User: The target is a DUF3828 domain-containing protein from Massilia: MSSIAAKRLTLIASIALSIAWSGTALAAKADNEAAVVAKLYKDFAWQAVASQADLFGDDLAHQGKAALEKYFAPALADLLVKDAVCQTRYQGICNLDFDLLFDSQDPRVTDLDVTTTSPGRVAVVYKDPIDEKKTQIDFVVARVSGSWKITDVVYRRPDKVSLRQVLSRKIP

The starting minibinder is: SIIEEIVKKLMESEDDVVEIEDAFDDDDDDDEKIIQAFLSKGEDGEKRVLIIYEDKDGHLKIKIFIE

Here is the predicted structure of the unmutated complex.
Amino acid sequence: MSSIAAKRLTLIASIALSIAWSGTALAAKADNEAAVVAKLYKDFAWQAVASQADLFGDDLAHQGKAALEKYFAPALADLLVKDAVCQTRYQGICNLDFDLLFDSQDPRVTDLDVTTTSPGRVAVVYKDPIDEKKTQIDFVVARVSGSWKITDVVYRRPDKVSLRQVLSRKIP
Amino acid sequence: SIIEEIVKKLMESEDDVVEIEDAFDDDDDDDEKIIQAFLSKGEDGEKRVLIIYEDKDGHLKIKIFIE
Repeated sequence: MSSIAAKRLTLIASIALSIAWSGTALAAKADNEAAVVAKLYKDFAWQAVASQADLFGDDLAHQGKAALEKYFAPALADLLVKDAVCQTRYQGICNLDFDLLFDSQDPRVTDLDVTTTSPGRVAVVYKDPIDEKKTQIDFVVARVSGSWKITDVVYRRPDKVSLRQVLSRKIP
Repeated sequence: SIIEEIVKKLMESEDDVVEIEDAFDDDDDDDEKIIQAFLSKGEDGEKRVLIIYEDKDGHLKIKIFIE
């Protein structure tokens, strides 16, 4: 028997119905600024550990517009799609050259936390358990058609880097 | 703790990829709830582990580490 791509070890006594699996809204507890960011991480954090194995379909940066609009405002979703199309045509990197969730291809993470820091601003903070370096990624969110959507992401490298600005650079 | 137990179970598997869903903690008042846990074994034998869980207050938490 060949290696199986995935194997589930669960407390299965319930037909838990994948309800727990899709219980993303329940896990987020409420419809607030932090919920859309927490859902994004819950839904796509797998790409940090399984990107080479291609176990769950396309990673976040290569999702179609409709899927992206579950998390991102339409303008940012459009920029992401434009970069993905460019990557296909270029057969390589265009503007986006880092992981959207972790700003690293091989992140190490201890107890990630998602909190609303001010109206329309959500921080994702975690620490590398090996070198104790802290990472903070800031999400700008706004209500779009009654739902909270991410309108920008700000990475705290030596200098702040806005995702919208990166994706808006002229494509070579 | 349940997280330590989940990591132990993931490390004991011979499969290249393991996923654990809806593991419930023990009976204490301070229940952490495992939403998903993944292990992926690369071709070089390096094991990458992802644990997605809720703390006792219902806040999303994530651990990612390499063995």

Advisor: All structures and outcomes here are computed predictions, so real binding may differ.

User: The first round makes binder replacements I52L and I66R. I52 grazes target K42 and A45, and I66 grazes target R108. Does the variant bind less or more avidly?

Advisor: More avidly, by prediction, and both carry forward. In a shifted pose, L52 packs against target K42. R66 lies against target R108, salt-bridges D106 and hydrogen-bonds to A48's backbone. Charge pairing plausibly helps, though neither replacement is tested alone.

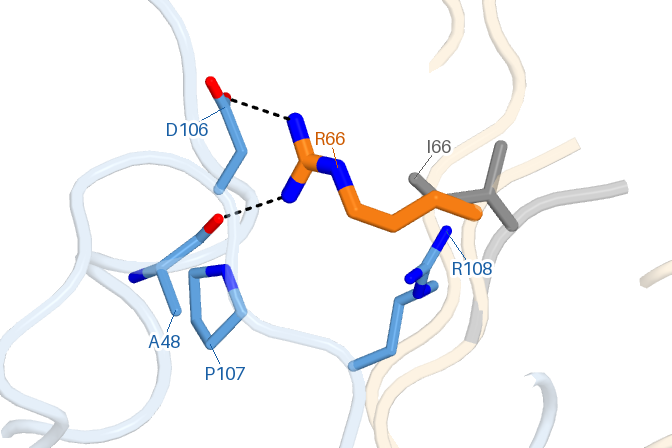
I66R, old side chain gray and new orange, with target A48, D106 and R108 in blue. The close-ups each come from a single predicted structure, whose polar contacts are dashed; the text goes by what most predictions agree on, which may be fewer bonds.

User: Next come G42M and I64T. G42 has no steady contact; I64, on strand 4, meets target F102, P107 and V109. Determine whether binding rises.

Advisor: No, predicted binding stays flat, so neither is kept. M42 reaches target S51, while T64 loses F102 and P107 but adds a hydrogen bond to V109's backbone. Gains may offset losses.

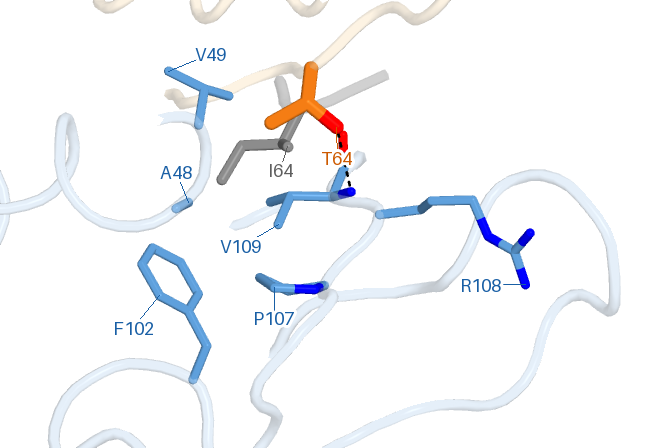
I64T with target F102, P107 and V109.

User: L60 touches target A38 and K42, and I62 touches target Y41 and L112. How do L60F and I62W alter recognition?

Advisor: Predicted recognition worsens sharply, and both are dropped. No reliable pose emerges; the larger rings may crowd the target's helix.

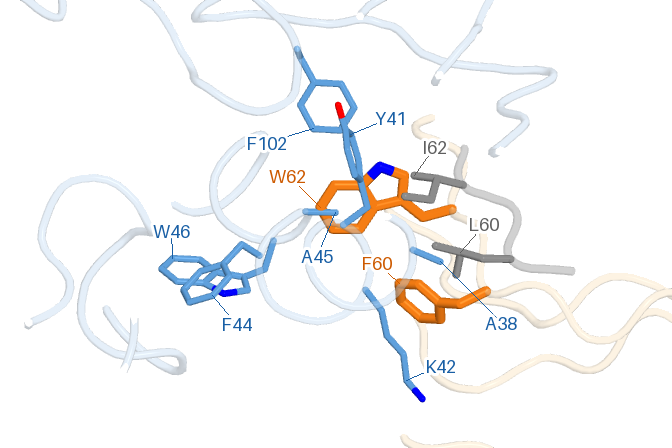
I62W and L60F overlaid on the earlier pose, with target A38, Y41 and K42.

User: L60 meets target A38 and K42, F65 meets target P129, and R66 pairs with target D106. After L60M, F65Y and R66K, how well does it bind?

Advisor: Much less well, the model suggests, so none stays. K66 retains the salt bridge but loses the bond to target A48; M60 loses target K42, and Y65 loses target P129. Preserving charge apparently isn't enough.

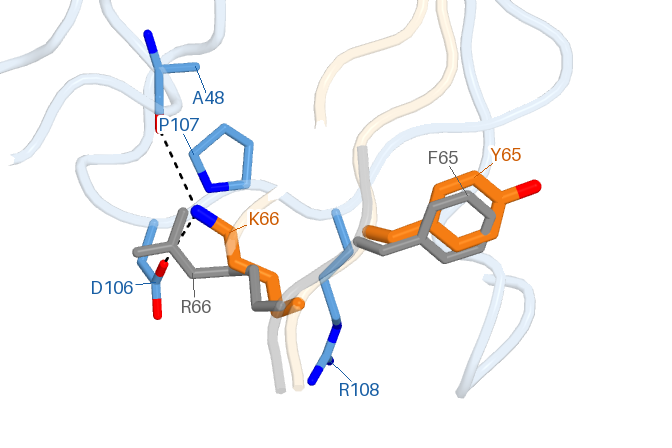
R66K and F65Y in the new pose, with target A48, D106 and R108.

User: Q36 brushes target F56, L52 touches target K42, and K63 hydrogen-bonds to target T110. How does a variant with Q36K, L52I and K63D rank against the best design so far?

Advisor: About level in predicted binding, and it is set aside. I52 also contacts target K42, D63 bonds to target D111's backbone, and K36 remains peripheral. Comparable contacts may explain the tie.

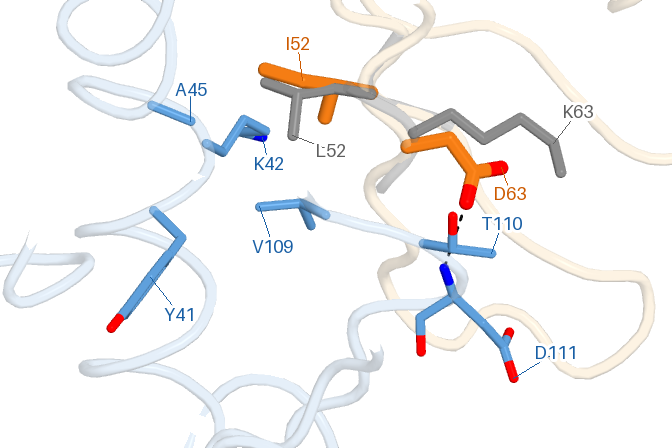
K63D and L52I in the new pose, with target K42, T110 and D111.

User: Binder V49 grazes the target's own V49, while K63 and R66 engage target T110 and D106. With V49W, K63F and R66E, does it hold on more tightly?

Advisor: Seemingly not; its predicted grip loosens greatly, and none is kept. W49 remains marginal, and F63 rests against target T110 without hydrogen bonding. E66 puts negative charge beside target D106, probably turning attraction into repulsion.

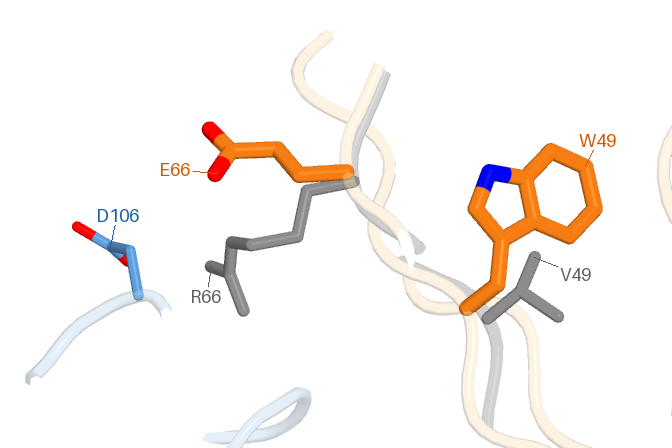
R66E and V49W in the new pose, with target D106.

User: On strand 3, L50 contacts target A45, W46 and V49, and L52 contacts target K42. Do L50R and L52K make it bind less or more avidly?

Advisor: Far less avidly, by prediction, so both leucines stay. No trustworthy pose forms, perhaps because burying charge against this largely hydrophobic helix face is costly.

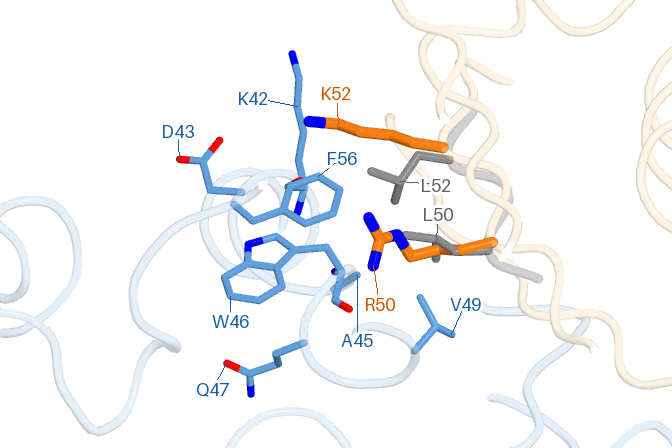
L50R and L52K overlaid on the earlier pose, with target K42, A45 and W46.

User: E19 skims target F56, loop residue D26 has no steady partner, and S40 skims target V49 and S51. Determine whether binding rises after E19V, D26P and S40T.

Advisor: Yes, predicted binding rises, and all three carry forward. T40 hydrogen-bonds to target V49's backbone and packs against F56, which suits threonine's hydroxyl and methyl groups. V19 and P26 make no steady contact but might stabilise the binder's strand and loop.

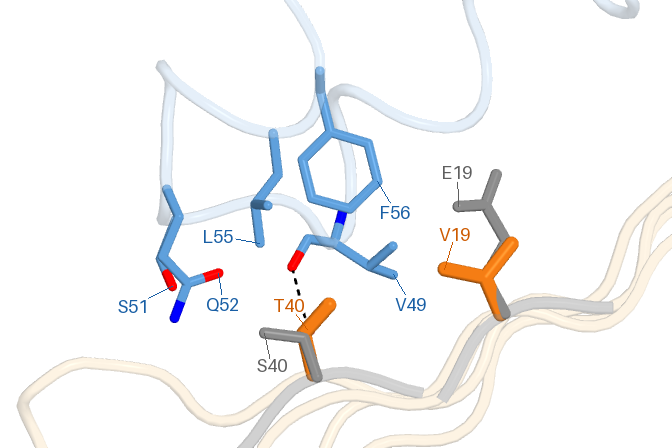
S40T and E19V with target V49, S51 and F56.

User: L39 lacks steady contact, I64 meets target F102, P107 and V109, and R66 engages target A48, D106 and R108. How do L39A, I64T and R66I alter recognition?

Advisor: Modelled recognition worsens greatly; none is retained. A39 stays uninvolved, T64 shifts toward target T110, and I66 moves to target P129 and I130. Losing both the salt bridge and I64's hydrophobic packing is a likely cause.

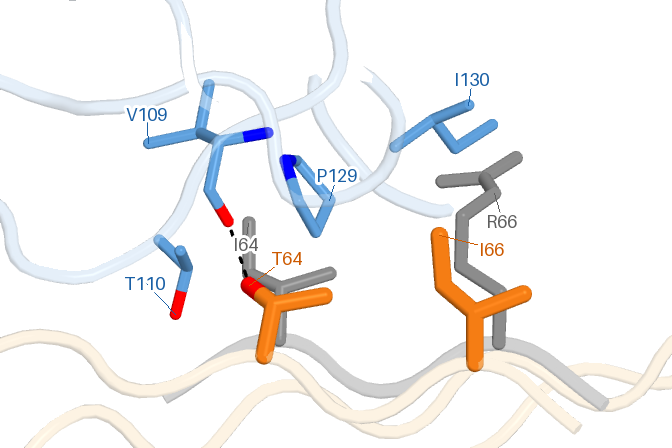
I64T and R66I in the new pose, with target V109, T110, P129 and I130.

User: G42 has no steady partner, and I64 occupies that same patch. After G42F and I64T, how well does it bind?

Advisor: Far less well in the prediction, so both are discarded. F42 reaches target V49; T64 keeps target V109 but loses F102 and P107. Since I64T is tolerated alongside G42M, the rigid ring or the changed background may matter.

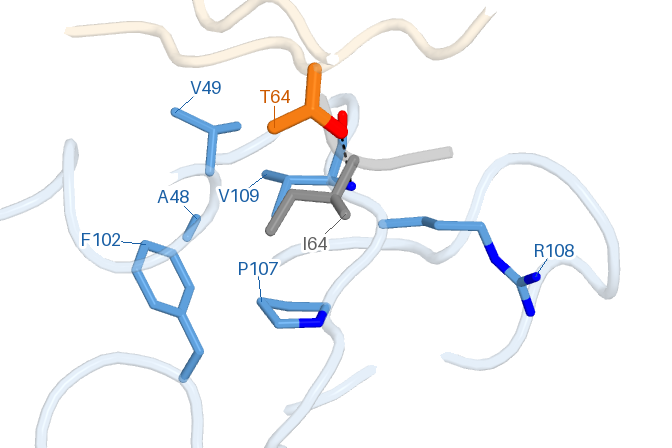
I64T with target V49, F102, P107 and V109.

User: P26 makes no steady contact, binder V49 brushes target V49, and R66 pairs with target D106. Where does a variant with P26A, V49E and R66P rank?

Advisor: Far below the best design so far in predicted binding, and it is dropped. No dependable pose remains. Proline cannot form the salt bridge and may distort strand 4, though the other replacements could contribute.

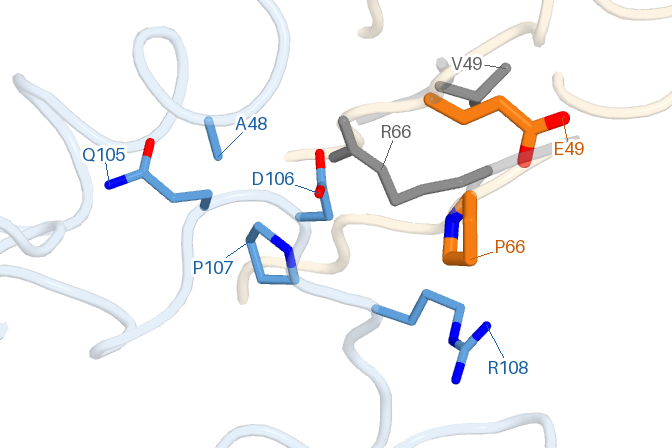
R66P and V49E overlaid on the earlier pose, with target A48, D106 and R108.

User: L50 and L52 lie against the target's helix, and I64 against target F102, P107 and V109. With L50I, L52F and I64S, does it hold on more tightly?

Advisor: Seemingly not; its modelled grip is far looser, so none stays. The pose is uncertain. Altered shapes and a small polar serine probably disrupt the hydrophobic fit.

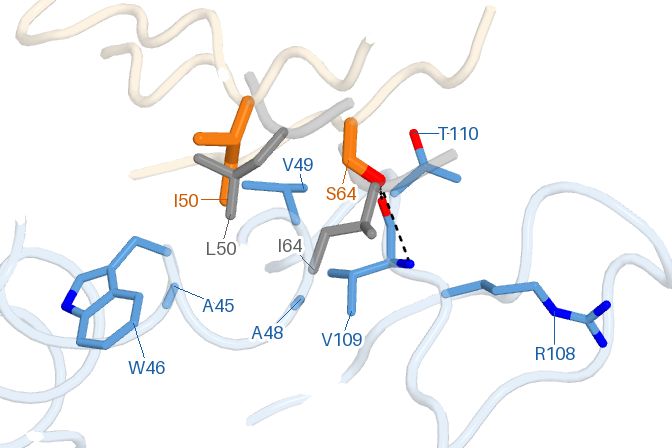
I64S and L50I with target A45, W46, V49 and V109.

User: V17, on strand 1, grazes target L55, and loop residue F24 has no steady contact. Do V17L and F24Y make it bind less or more avidly?

Advisor: More avidly, the model predicts, and both carry forward. L17 only brushes target L55 and F56, Y24 finds no steady partner, and T40 loses target F56 as the pose shifts. These contacts don't explain the gain.

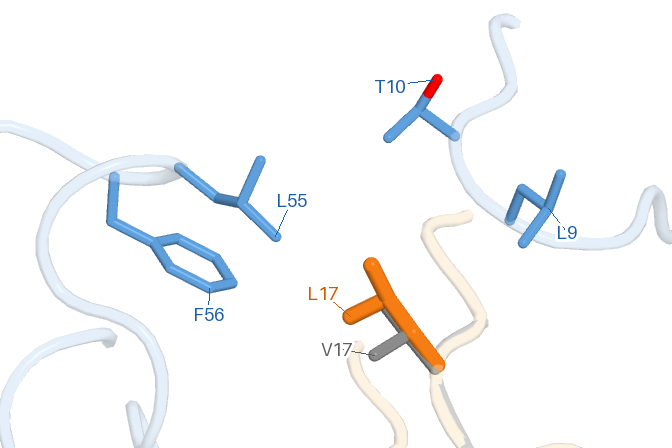
V17L in the new pose, with target L55 and F56.

User: D27 hydrogen-bonds to target S2, R48 rests against target V49, and E54 lacks steady contact. Determine whether binding rises after D27E, R48Y and E54D.

Advisor: No, predicted binding falls steeply; none is kept. Y48 still meets target V49, E27 loses target S2, and D54 skims target K29. The shifted binder also loses hydrogen bonds from T40 and K41, which may contribute.

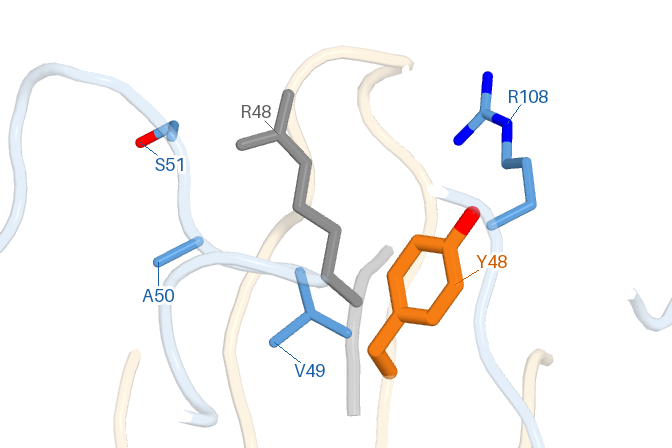
R48Y with target V49, A50 and S51.

User: F38, on strand 2, touches target W46 and F56, and I64 touches target F102, P107 and V109. How do F38I and I64T alter recognition?

Advisor: Predicted recognition worsens, so neither stays. I38 keeps both aromatic partners and adds target V49, but T64 again loses target F102 and P107, and L50 loses target W46. Poorer hydrophobic packing may be responsible.

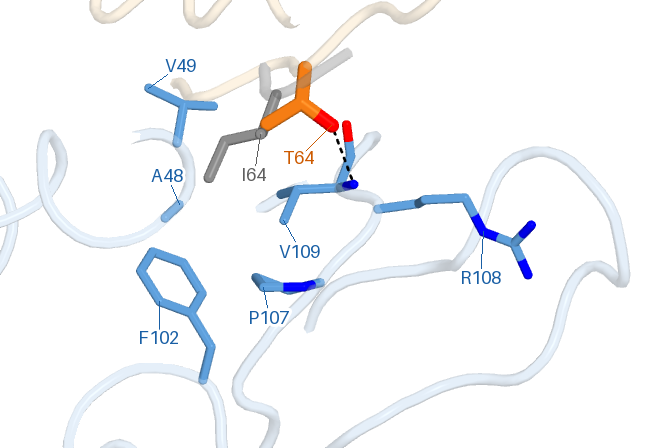
I64T with target F102, P107, R108 and V109.

User: V18 grazes target L9, and V19 grazes target L9 and T10. After V18F and V19Y, how well does it bind?

Advisor: About as well as before, by prediction, and neither is adopted. F18 has no steady contact. Y19 reaches target F56, but T40 loses its hydrogen bond, possibly cancelling any benefit.

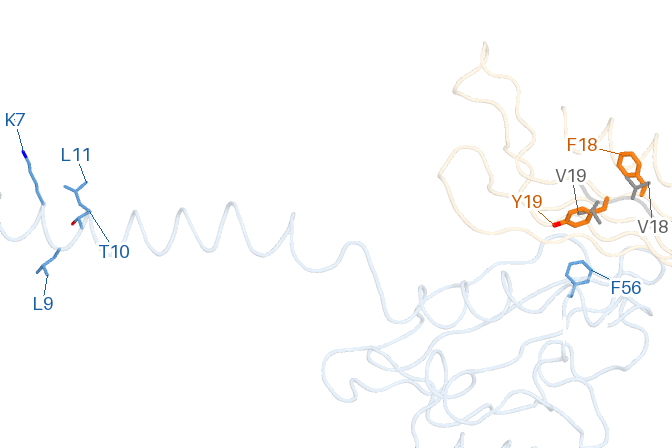
V19Y and V18F with target L9, T10 and F56.

User: Which design is best overall?

Advisor: The one carrying V17L, E19V, F24Y, D26P, S40T, I52L and I66R, predicted to bind far better than the start: SIIEEIVKKLMESEDDLVVIEDAYDPDDDDDEKIIQAFLTKGEDGEKRVLILYEDKDGHLKIKIFRE

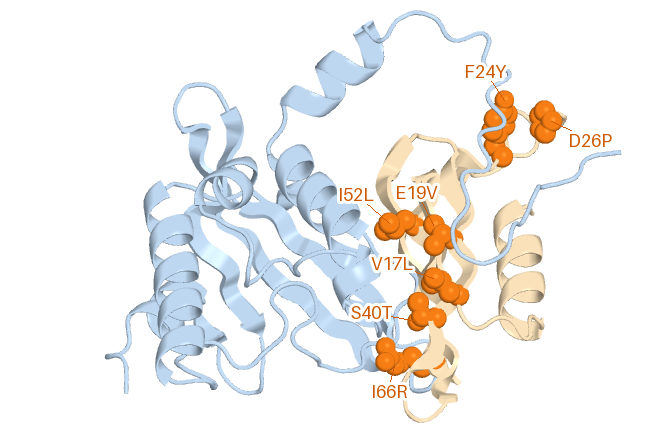
The final complex, target pale blue and binder pale orange, with changed side chains as orange spheres.

User: What does this target want from a binder?

Advisor: The predictions favor a hydrophobic sheet face: binder F38, L50 and L52 against target K42, A45, W46, V49 and F56, and aliphatic L60, I62 and I64 against target A38, Y41, L112, F102 and P107. I64 also pairs backbones with target V109. Around this face, they favor R66 for reaching target D106 and A48, and T40 for bonding to target V49's backbone.

They disfavor variants with positive charges at binder positions 50 and 52, large rings at 60 and 62, or R66 replaced, and usually those with a polar residue at 64. Because every round combines replacements, each position's preference remains an inference.